Target, a nucleotidyltransferase domain-containing protein from Chloroflexota: MKRETVEGLKQELTKRYIEALSSNLVALAFFGSWARGEEKEWSDVDVLLVAEELPDDPFERRWLVQEPVLGLSERSISVLARTVEEFSEDVSPLHLDLGLDAIVFHDPRGFLAQRLKRVRELIEEAGLVREREASGFAWRWKHAPPPGRWALTWEGFTG

Starting minibinder, 64 residues: MNEITKRMLKFAEKLGKEQTLKELKWFFRDQWYAKGGGGKKEYEEMLKEYKKVKKELKEELKKL

Backbone model:
């Protein structure tokens, strides 16, 4: 009988993805309810995977990243995969959620930690807050900027 | 038959029915995040498509 620990799961995920992707693997993190410590008994374990290159076809991408972790855990492991290029595009609600929630556990080049630190700086600079609603989370402004006259980019907030 | 359903049935050949339904759920989540999360209208449209495809996929899986 095998009992999962958070540290054991980090080690096994890292091992399997290094074996599958080698130098293509850039970073791994938990996110979602598991990362927030809000998981229920049946909750998926949400994993963010960042790689240099991934298939453009979304079905091939899902197969590539899910196959290495099939059967690894009694919990379902849900993998969200992005390339470095894709993760570096526009700042989005996904980035904002990751900035607050993600637990980075593999990041040898510091790419993901550096991006998430920048996200947290942007959240503070823009005056954004996340509020829990009945169906999930929403991001709101403490002091709403004029509609159509603001921008939030990796370079900063204007508005 | 919806194209997403056709592609998911090929997953079922490799993974079985239960895992295929999980893959559909995660496919739509990934598509949502790829669009940057969007707004409430876009979320509701995606959720409607997901539910439609899920129903169709369940019906097709019963045939296997």
């Amino acid at each position: 009988m095998k009992r999962e620990t958070v540290e054991g799961l980090k080690q096994e995920l890292t091992k399997r993805y290094i074996e599958a992707l080698s130098s293509n693997l850039v970073a791994l993190a938990f996110f979602g309810s598991w990362a927030r410590g809000e998981e229920k008994e049946w909750s998926d374990v949400d994993v963010l995977l960042v790689a240099e290159e991934l298939p453009d076809d979304p079905f091939e991408r899902r197969w590539l990243v899910q196959e290495p972790v099939l059967g690894l855990s009694e919990r379902s492991i849900s993998v969200l995969a992005r390339t470095v290029e894709e993760f570096s595009e526009d700042v989005s609600p996904l980035h904002l959620d990751l900035g607050l929630d993600a637990i980075v556990f593999h990041d040898p080049r510091g790419f993901l930690a550096q991006r998430l630190k920048r996200v947290r700086e942007l959240i503070e600079e823009a005056g954004l807050v996340r509020e829990r609603e009945a169906s999930g989370f929403a991001w709101r402004w403490k002091h709403a900027p004029p509609p159509g006259r603001w921008a939030l980019t990796w370079e900063g907030f204007t508005g | 038959m919806n194209e997403i359903t056709k592609r998911m049935l090929k997953f079922a050949e490799k993974l079985g029915k239960e895992q295929t339904l999980k893959e559909l759920k995660w496919f739509f989540r990934d598509q949502w995040y790829a669009k940057g999360g969007g707004g409430k209208k876009e979320y509701e449209e995606m959720l409607k498509e997901y539910k439609k495809v899920k129903k169709e996929l369940k019906e097709e899986l019963k045939k296997l």

The site on the target combines a helical face (P58, F59, R62, W63, Q66) with strand residues (D46, S78, L80) and nearby loops (D44, D57, L70, S76). The binder's first helix lies along target F59 and W63, while its second meets R62 and the strands. All structures here are computed, and every effect comes from a model's assessment of the predicted interface, not from measurement.

Mutations are always in the binder. Each variant is made from, and compared with, the current lead, which at first is the starting design.

## Positions 23, 26, 29 and 30

What does E23W/W26E/R29M/D30F do? The predicted effect is strongly negative, and the model cannot place the variant reliably. In the lead, binder E23 and D30 form salt bridges with target R62, R29 pairs with target D46, and W26 hydrogen-bonds to target D44 and S78. All that chemistry changes at once, so no single mutation can be blamed.

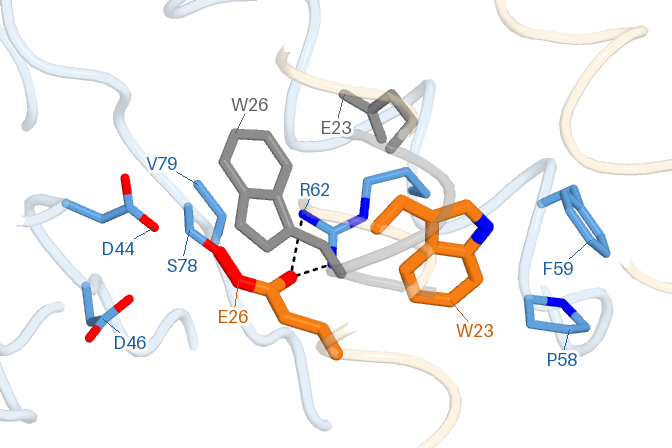
W26E and E23W near target D44, R62 and S78, with old side chains gray, new ones orange and target residues blue. Here and below, any dashes link polar atoms that lie close in one sampled model; the text goes by what most predictions agree on, which may be fewer bonds.

## Position 29

What happens with R29E alone? It is predicted to diminish binding. The arginine forms a salt bridge with target D46 and a hydrogen bond with S78, whereas glutamate makes no lasting contact. Binder D30 gains a salt bridge with target R82, but Y33 leaves target L80. Pairing with D46 apparently outweighs the cost of holding a positive charge near target R62.

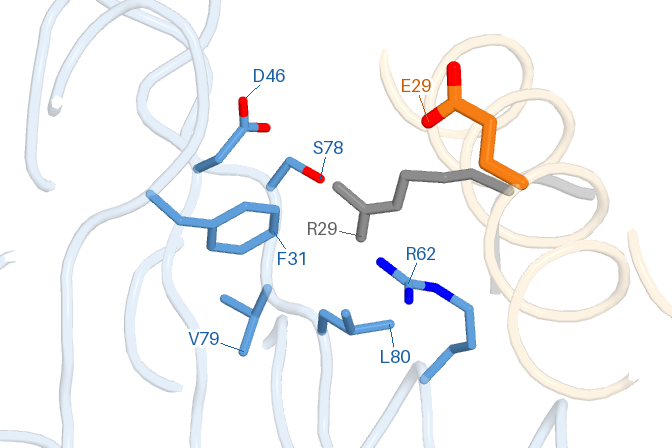
R29E beside target D46, R62 and S78.

## Positions 7, 22, 27 and 30

How does R7K/K22I/F27E/D30E fare? It is predicted to diminish binding sharply, and its placement is uncertain. R7K and D30E preserve charge, but K22I removes the group that hydrogen-bonds to target S76. F27E puts an acid where a ring rests on target P58, F59 and R62, a plausible cost that this variant cannot isolate.

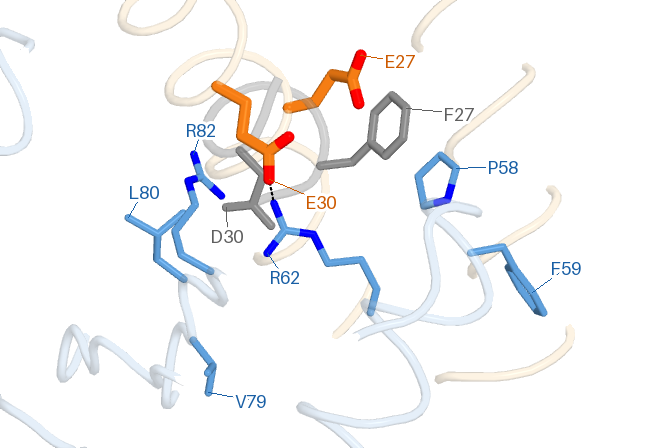
D30E and F27E near target P58, F59, R62 and L80.

## Positions 23 and 30

What follows from E23V/D30E? A large negative effect is predicted. Binder E30 keeps the aspartate's salt bridge with target R62 and its contact with L80. V23 still touches R62, but cannot pair with its charge and no longer reaches target Q66. The contacts point toward position 23, though the mutations are not tested apart.

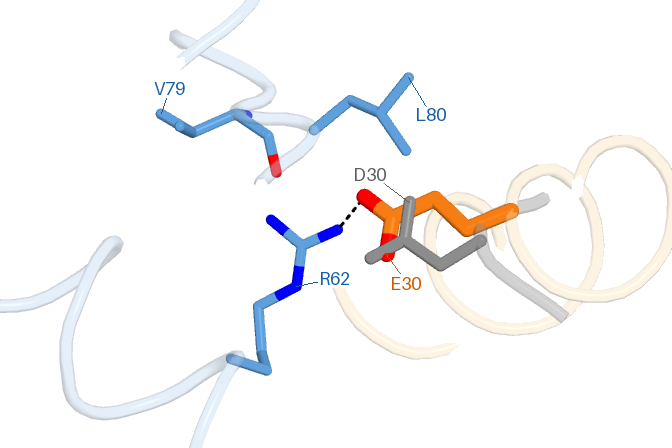
D30E with target R62, V79 and L80.

## Positions 13, 15, 27 and 38

What about E13K/L15D/F27Y/G38S? The predicted effect is positive, and this variant becomes the current lead. Binder Y27 keeps a ring against target P58 and F59, while losing contact with R62. D15 only grazes target W63 and L70, which leucine leaned against. S38 brushes target P93, position 13 stays off the interface, and binder Y43 now meets target S135. These contacts do not single out a cause.

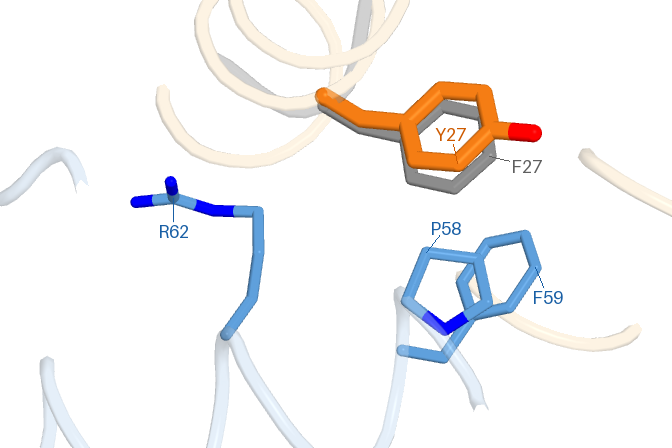
F27Y beside target P58, F59 and R62.

## Positions 4, 7, 11 and 19

How does the design respond to I4V/R7V/F11S/Q19L? The predicted effect is strongly negative, with no dependable binding arrangement. In the lead, binder I4 and R7 lie against target F59, R7 pairs with D57, F11 meets W63, and Q19 touches L70. Shrinking the first-helix side chains probably uncovers the target's aromatic patch, and valine cannot form the salt bridge.

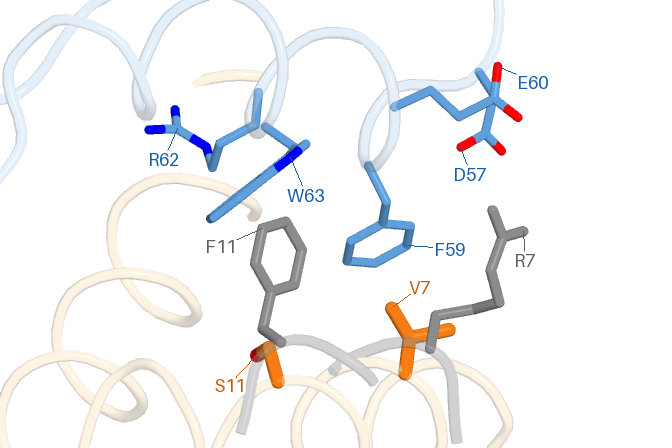
R7V and F11S near target D57, F59 and W63.

## Position 43

What is the effect of Y43T? This mutation is predicted to diminish binding. Tyrosine in the binder's third helix reaches target S135, and the shorter threonine does not. Elsewhere, binder Y33 gains a hydrogen bond to target D97, and R29 takes over from D30 against target L80. The cost may lie in the lost contact or in a shift of the binder's helices.

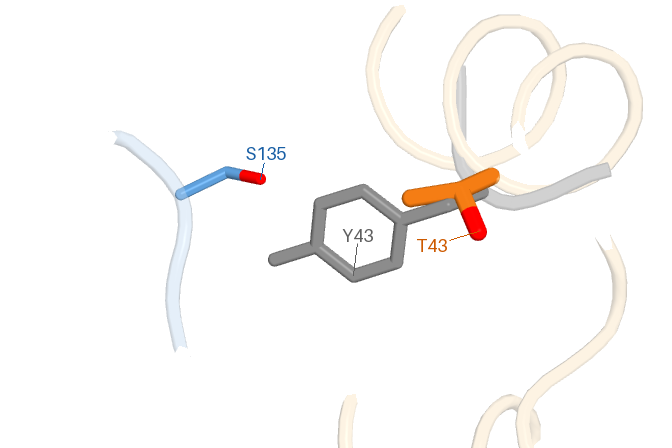
Y43T with target S135.

## Position 23

What does E23D change? It is predicted to diminish binding greatly. Glutamate forms a salt bridge with target R62 and lies against Q66. Aspartate, with the same charge but one carbon fewer, merely touches R62. As this is the only mutation, it suggests that the position needs reach, and that negative charge alone is not enough.

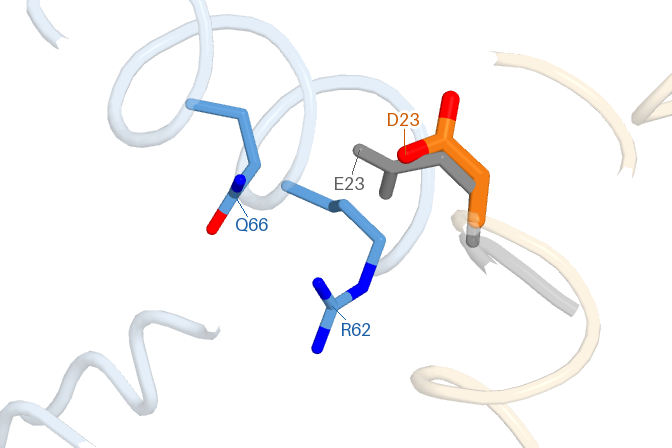
E23D beside target R62 and Q66.

## Positions 15 and 27

Where does D15Q/Y27V leave the design? Its predicted effect is large and negative. Binder Q15 makes fuller contact with target W63, but V27 touches only F59, where tyrosine also covers P58. Binder E23 loses its salt bridge with target R62, and K22 sits less closely on S76. Trading the ring for a small branched side chain may unsettle the second helix, although D15Q could contribute.

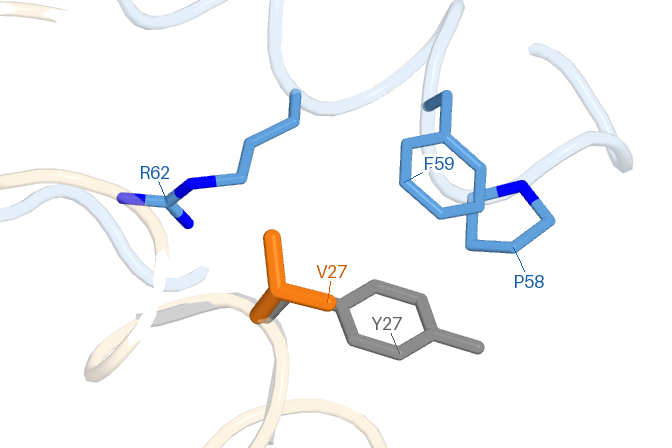
Y27V near target P58, F59 and R62.

## Positions 14 and 20

What comes of K14R/T20V? The pair is predicted to boost binding and is carried forward as the current lead. Lysine lies against target W63 and forms a salt bridge with E67. Arginine touches both, giving up that bridge but hydrogen-bonding to the W63 backbone, a role that suits its broad, donor-rich tip. Position 20 has no steady contact before or after, though it could act through the binder's fold.

The gain comes despite losing the salt bridge from binder E23 to target R62, the hydrogen bond from W26 to S78, and the contact from Y43 to S135. None of these seems indispensable by itself.

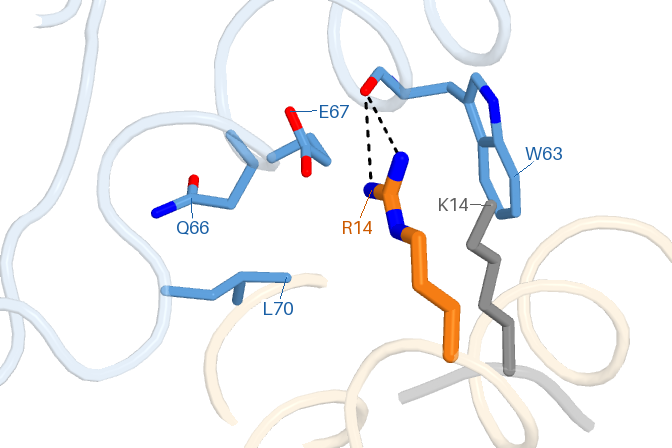
K14R with target W63, Q66, E67 and L70.

## Positions 4 and 33

How does I4M/Y33W compare? The predicted effect is steeply negative. Binder M4 meets target F59 just as isoleucine does, and K10 gains contact with W63. W33 keeps target L80 but exchanges L94 for F31. The larger ring may fit this hydrophobic patch less well, but a cost from the flexible methionine cannot be excluded.

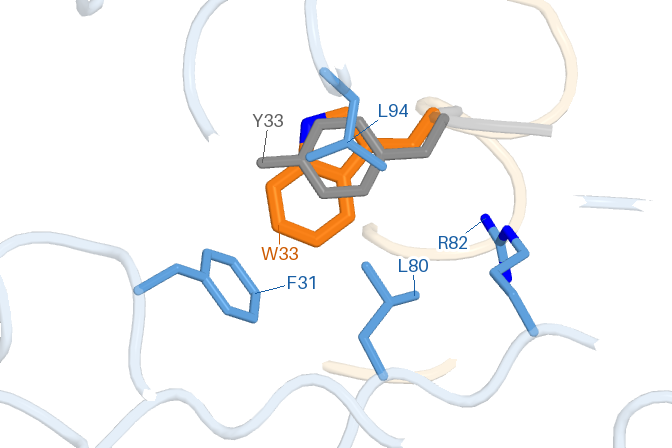
Y33W among target F31, L80, R82 and L94.

## Positions 11 and 23

What does the model make of F11Y/E23V? The variant is predicted to diminish binding substantially. Binder F11 spans target F59, R62 and W63, while tyrosine keeps only W63, perhaps because its hydroxyl fits poorly there. V23 again fails to reach target Q66. Binder W26 regains its hydrogen bond to target S78, but R14 loses its bond to the W63 backbone, and D15 and D30 slip off L70 and L80, respectively.

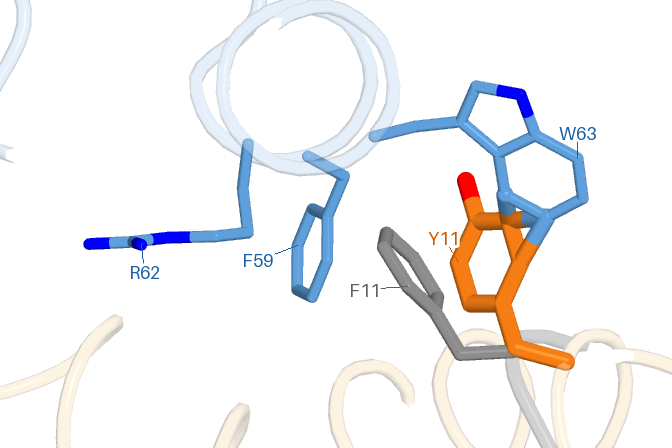
F11Y beside target F59, R62 and W63.

## Positions 7, 22, 26 and 36

What results from R7H/K22F/W26L/G36D? A strongly negative effect is predicted, and the binder's position becomes unclear. In the lead, binder W26 spreads across target R62, Q66 and S76 to S78, and hydrogen-bonds to D44. Leucine has neither that breadth nor a donor. The variant also replaces the partners of target D57 and S76 and adds an acid near P93, so the cause may be shared.

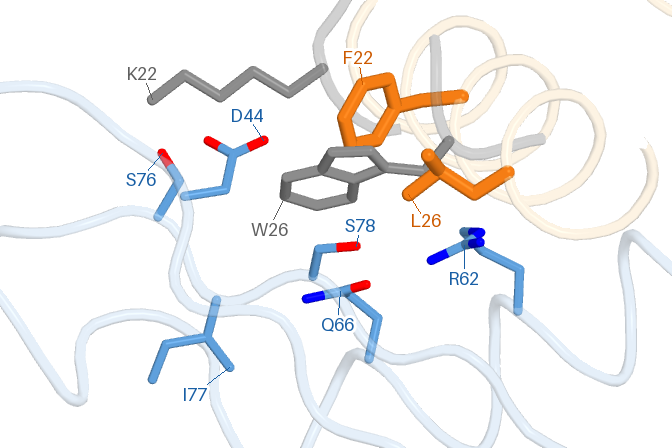
W26L and K22F, overlaid on the lead's pose, near target D44, R62, Q66 and S76.

## Positions 10, 23, 26 and 30

How does K10M/E23L/W26Y/D30L turn out? It is predicted to diminish binding severely, leaving no trustworthy model of the complex. Binder K10 only skims target W63, but E23 and D30 are the acids flanking target R62, and leucines would leave that charge poorly compensated. Y26 stays aromatic, yet may not reproduce tryptophan's shape or its hydrogen bond to target D44.

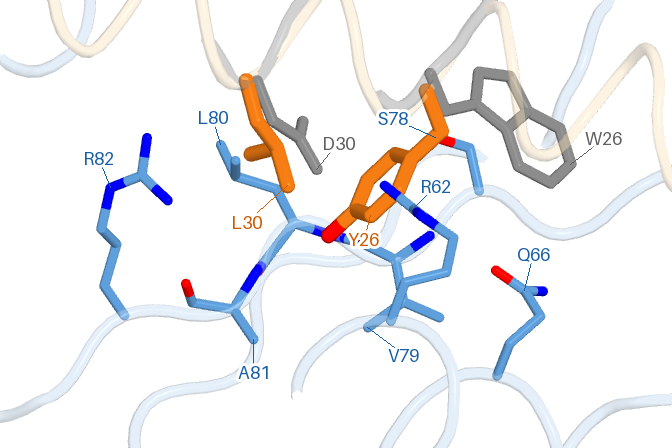
W26Y and D30L, overlaid on the lead's pose, near target R62, Q66, S78 and L80.

## Positions 11, 15, 25 and 27

And F11Y/D15E/K25L/Y27R? Here the predicted effect is heavily negative, and the model settles on no clear placement. K25L removes the charge that pairs with target D44. Y27R replaces the ring on target P58 and F59 with a positive charge near R62. Either could be costly, as could altering F11 on the aromatic patch or D15 beside target L70.

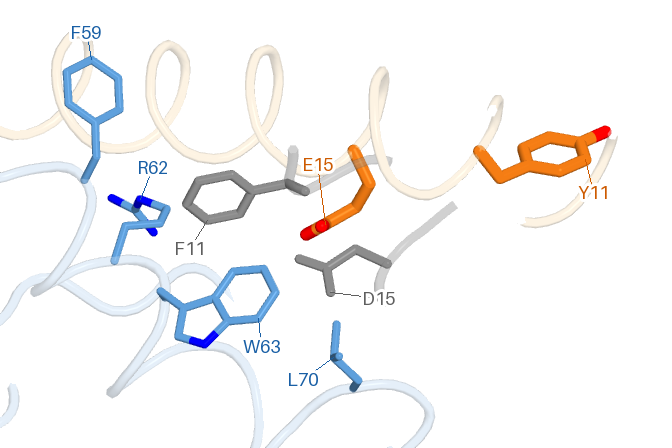
F11Y and D15E, overlaid on the lead's pose, near target F59, R62, W63 and L70.

## Positions 11, 29, 30 and 34

What happens with F11R/R29M/D30G/A34E? Binding is predicted to diminish greatly, and the arrangement of the complex is in doubt. Binder R29 and D30 can no longer form their salt bridges with target D46 and R62, and glycine may also loosen the helix. F11R brings positive charge toward target R62, while A34 has only a glancing contact with R82 to lose. The individual costs cannot be separated.

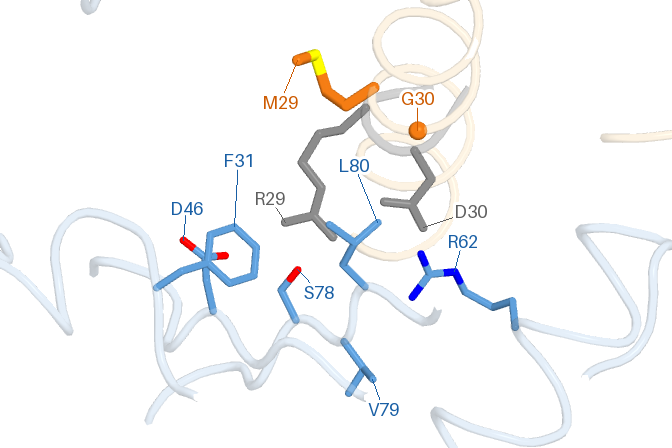
R29M and D30G, overlaid on the lead's pose, near target D46, R62, S78 and L80.

## Position 16

What does G16S do? It is predicted to boost binding and becomes the current lead. Neither glycine nor serine holds a contact with the target from this loop. However, binder E23 recovers its salt bridge with target R62, W26 its hydrogen bond to S78, and R29 gains a hydrogen bond to the V79 backbone. Binder D15 and Q19 leave target L70. Serine may restrict the loop and so reseat the second helix.

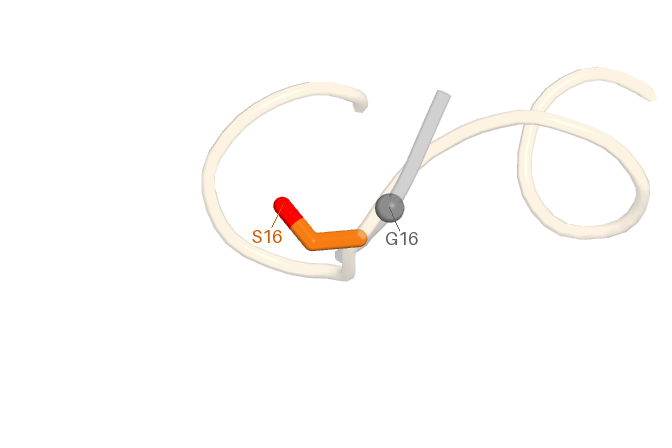
G16S, with no target residue close enough to be drawn.

## What the target wants

The best design overall carries E13K/K14R/L15D/G16S/T20V/F27Y/G38S. Its interface is modelled with confidence, and its predicted binding is far better than that of the starting design.

Final sequence: MNEITKRMLKFAKRDSKEQVLKELKWYFRDQWYAKGGSGKKEYEEMLKEYKKVKKELKEELKKL

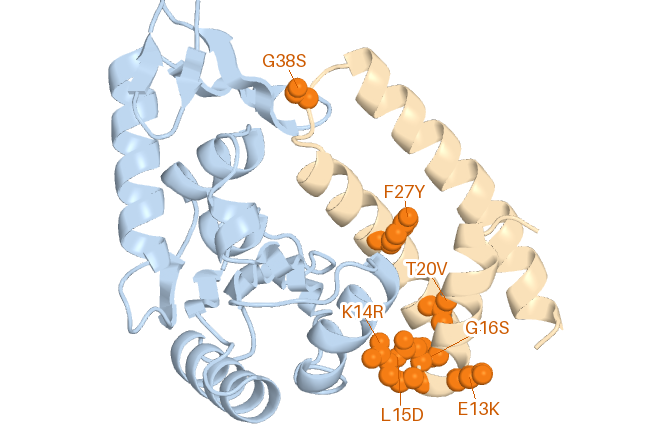
The whole final complex, with the target pale blue, the binder pale orange and side chains that differ from the start as orange spheres.

The predictions favor hydrophobic cover for target P58, F59 and W63, supplied by binder I4, M8, F11 and an aromatic ring at 27. Binder W26 sits centrally, combining a broad ring with hydrogen bonds to target D44 and S78, and Y33 covers target L80 and L94. Much of this evidence comes from combined mutations or contacts alone.

Around that core, the predictions favor matched charges and hydrogen bonds: binder R7, K25 and R29 opposite target D57, D44 and D46, acids at 23 and 30 beside target R62, K22 at target S76, and R14 at target W63. Single mutations give the firmest support to a full-length glutamate at 23, arginine over glutamate at 29, tyrosine over threonine at 43, and serine over glycine at 16.

The predictions disfavor shortening position 23, reversing the charge at 29, and combinations that strip away the interface's rings or charge partners. Even ring-for-ring swaps at 11, 26 and 33 deserve caution, as they appear only in variants predicted to bind much more weakly.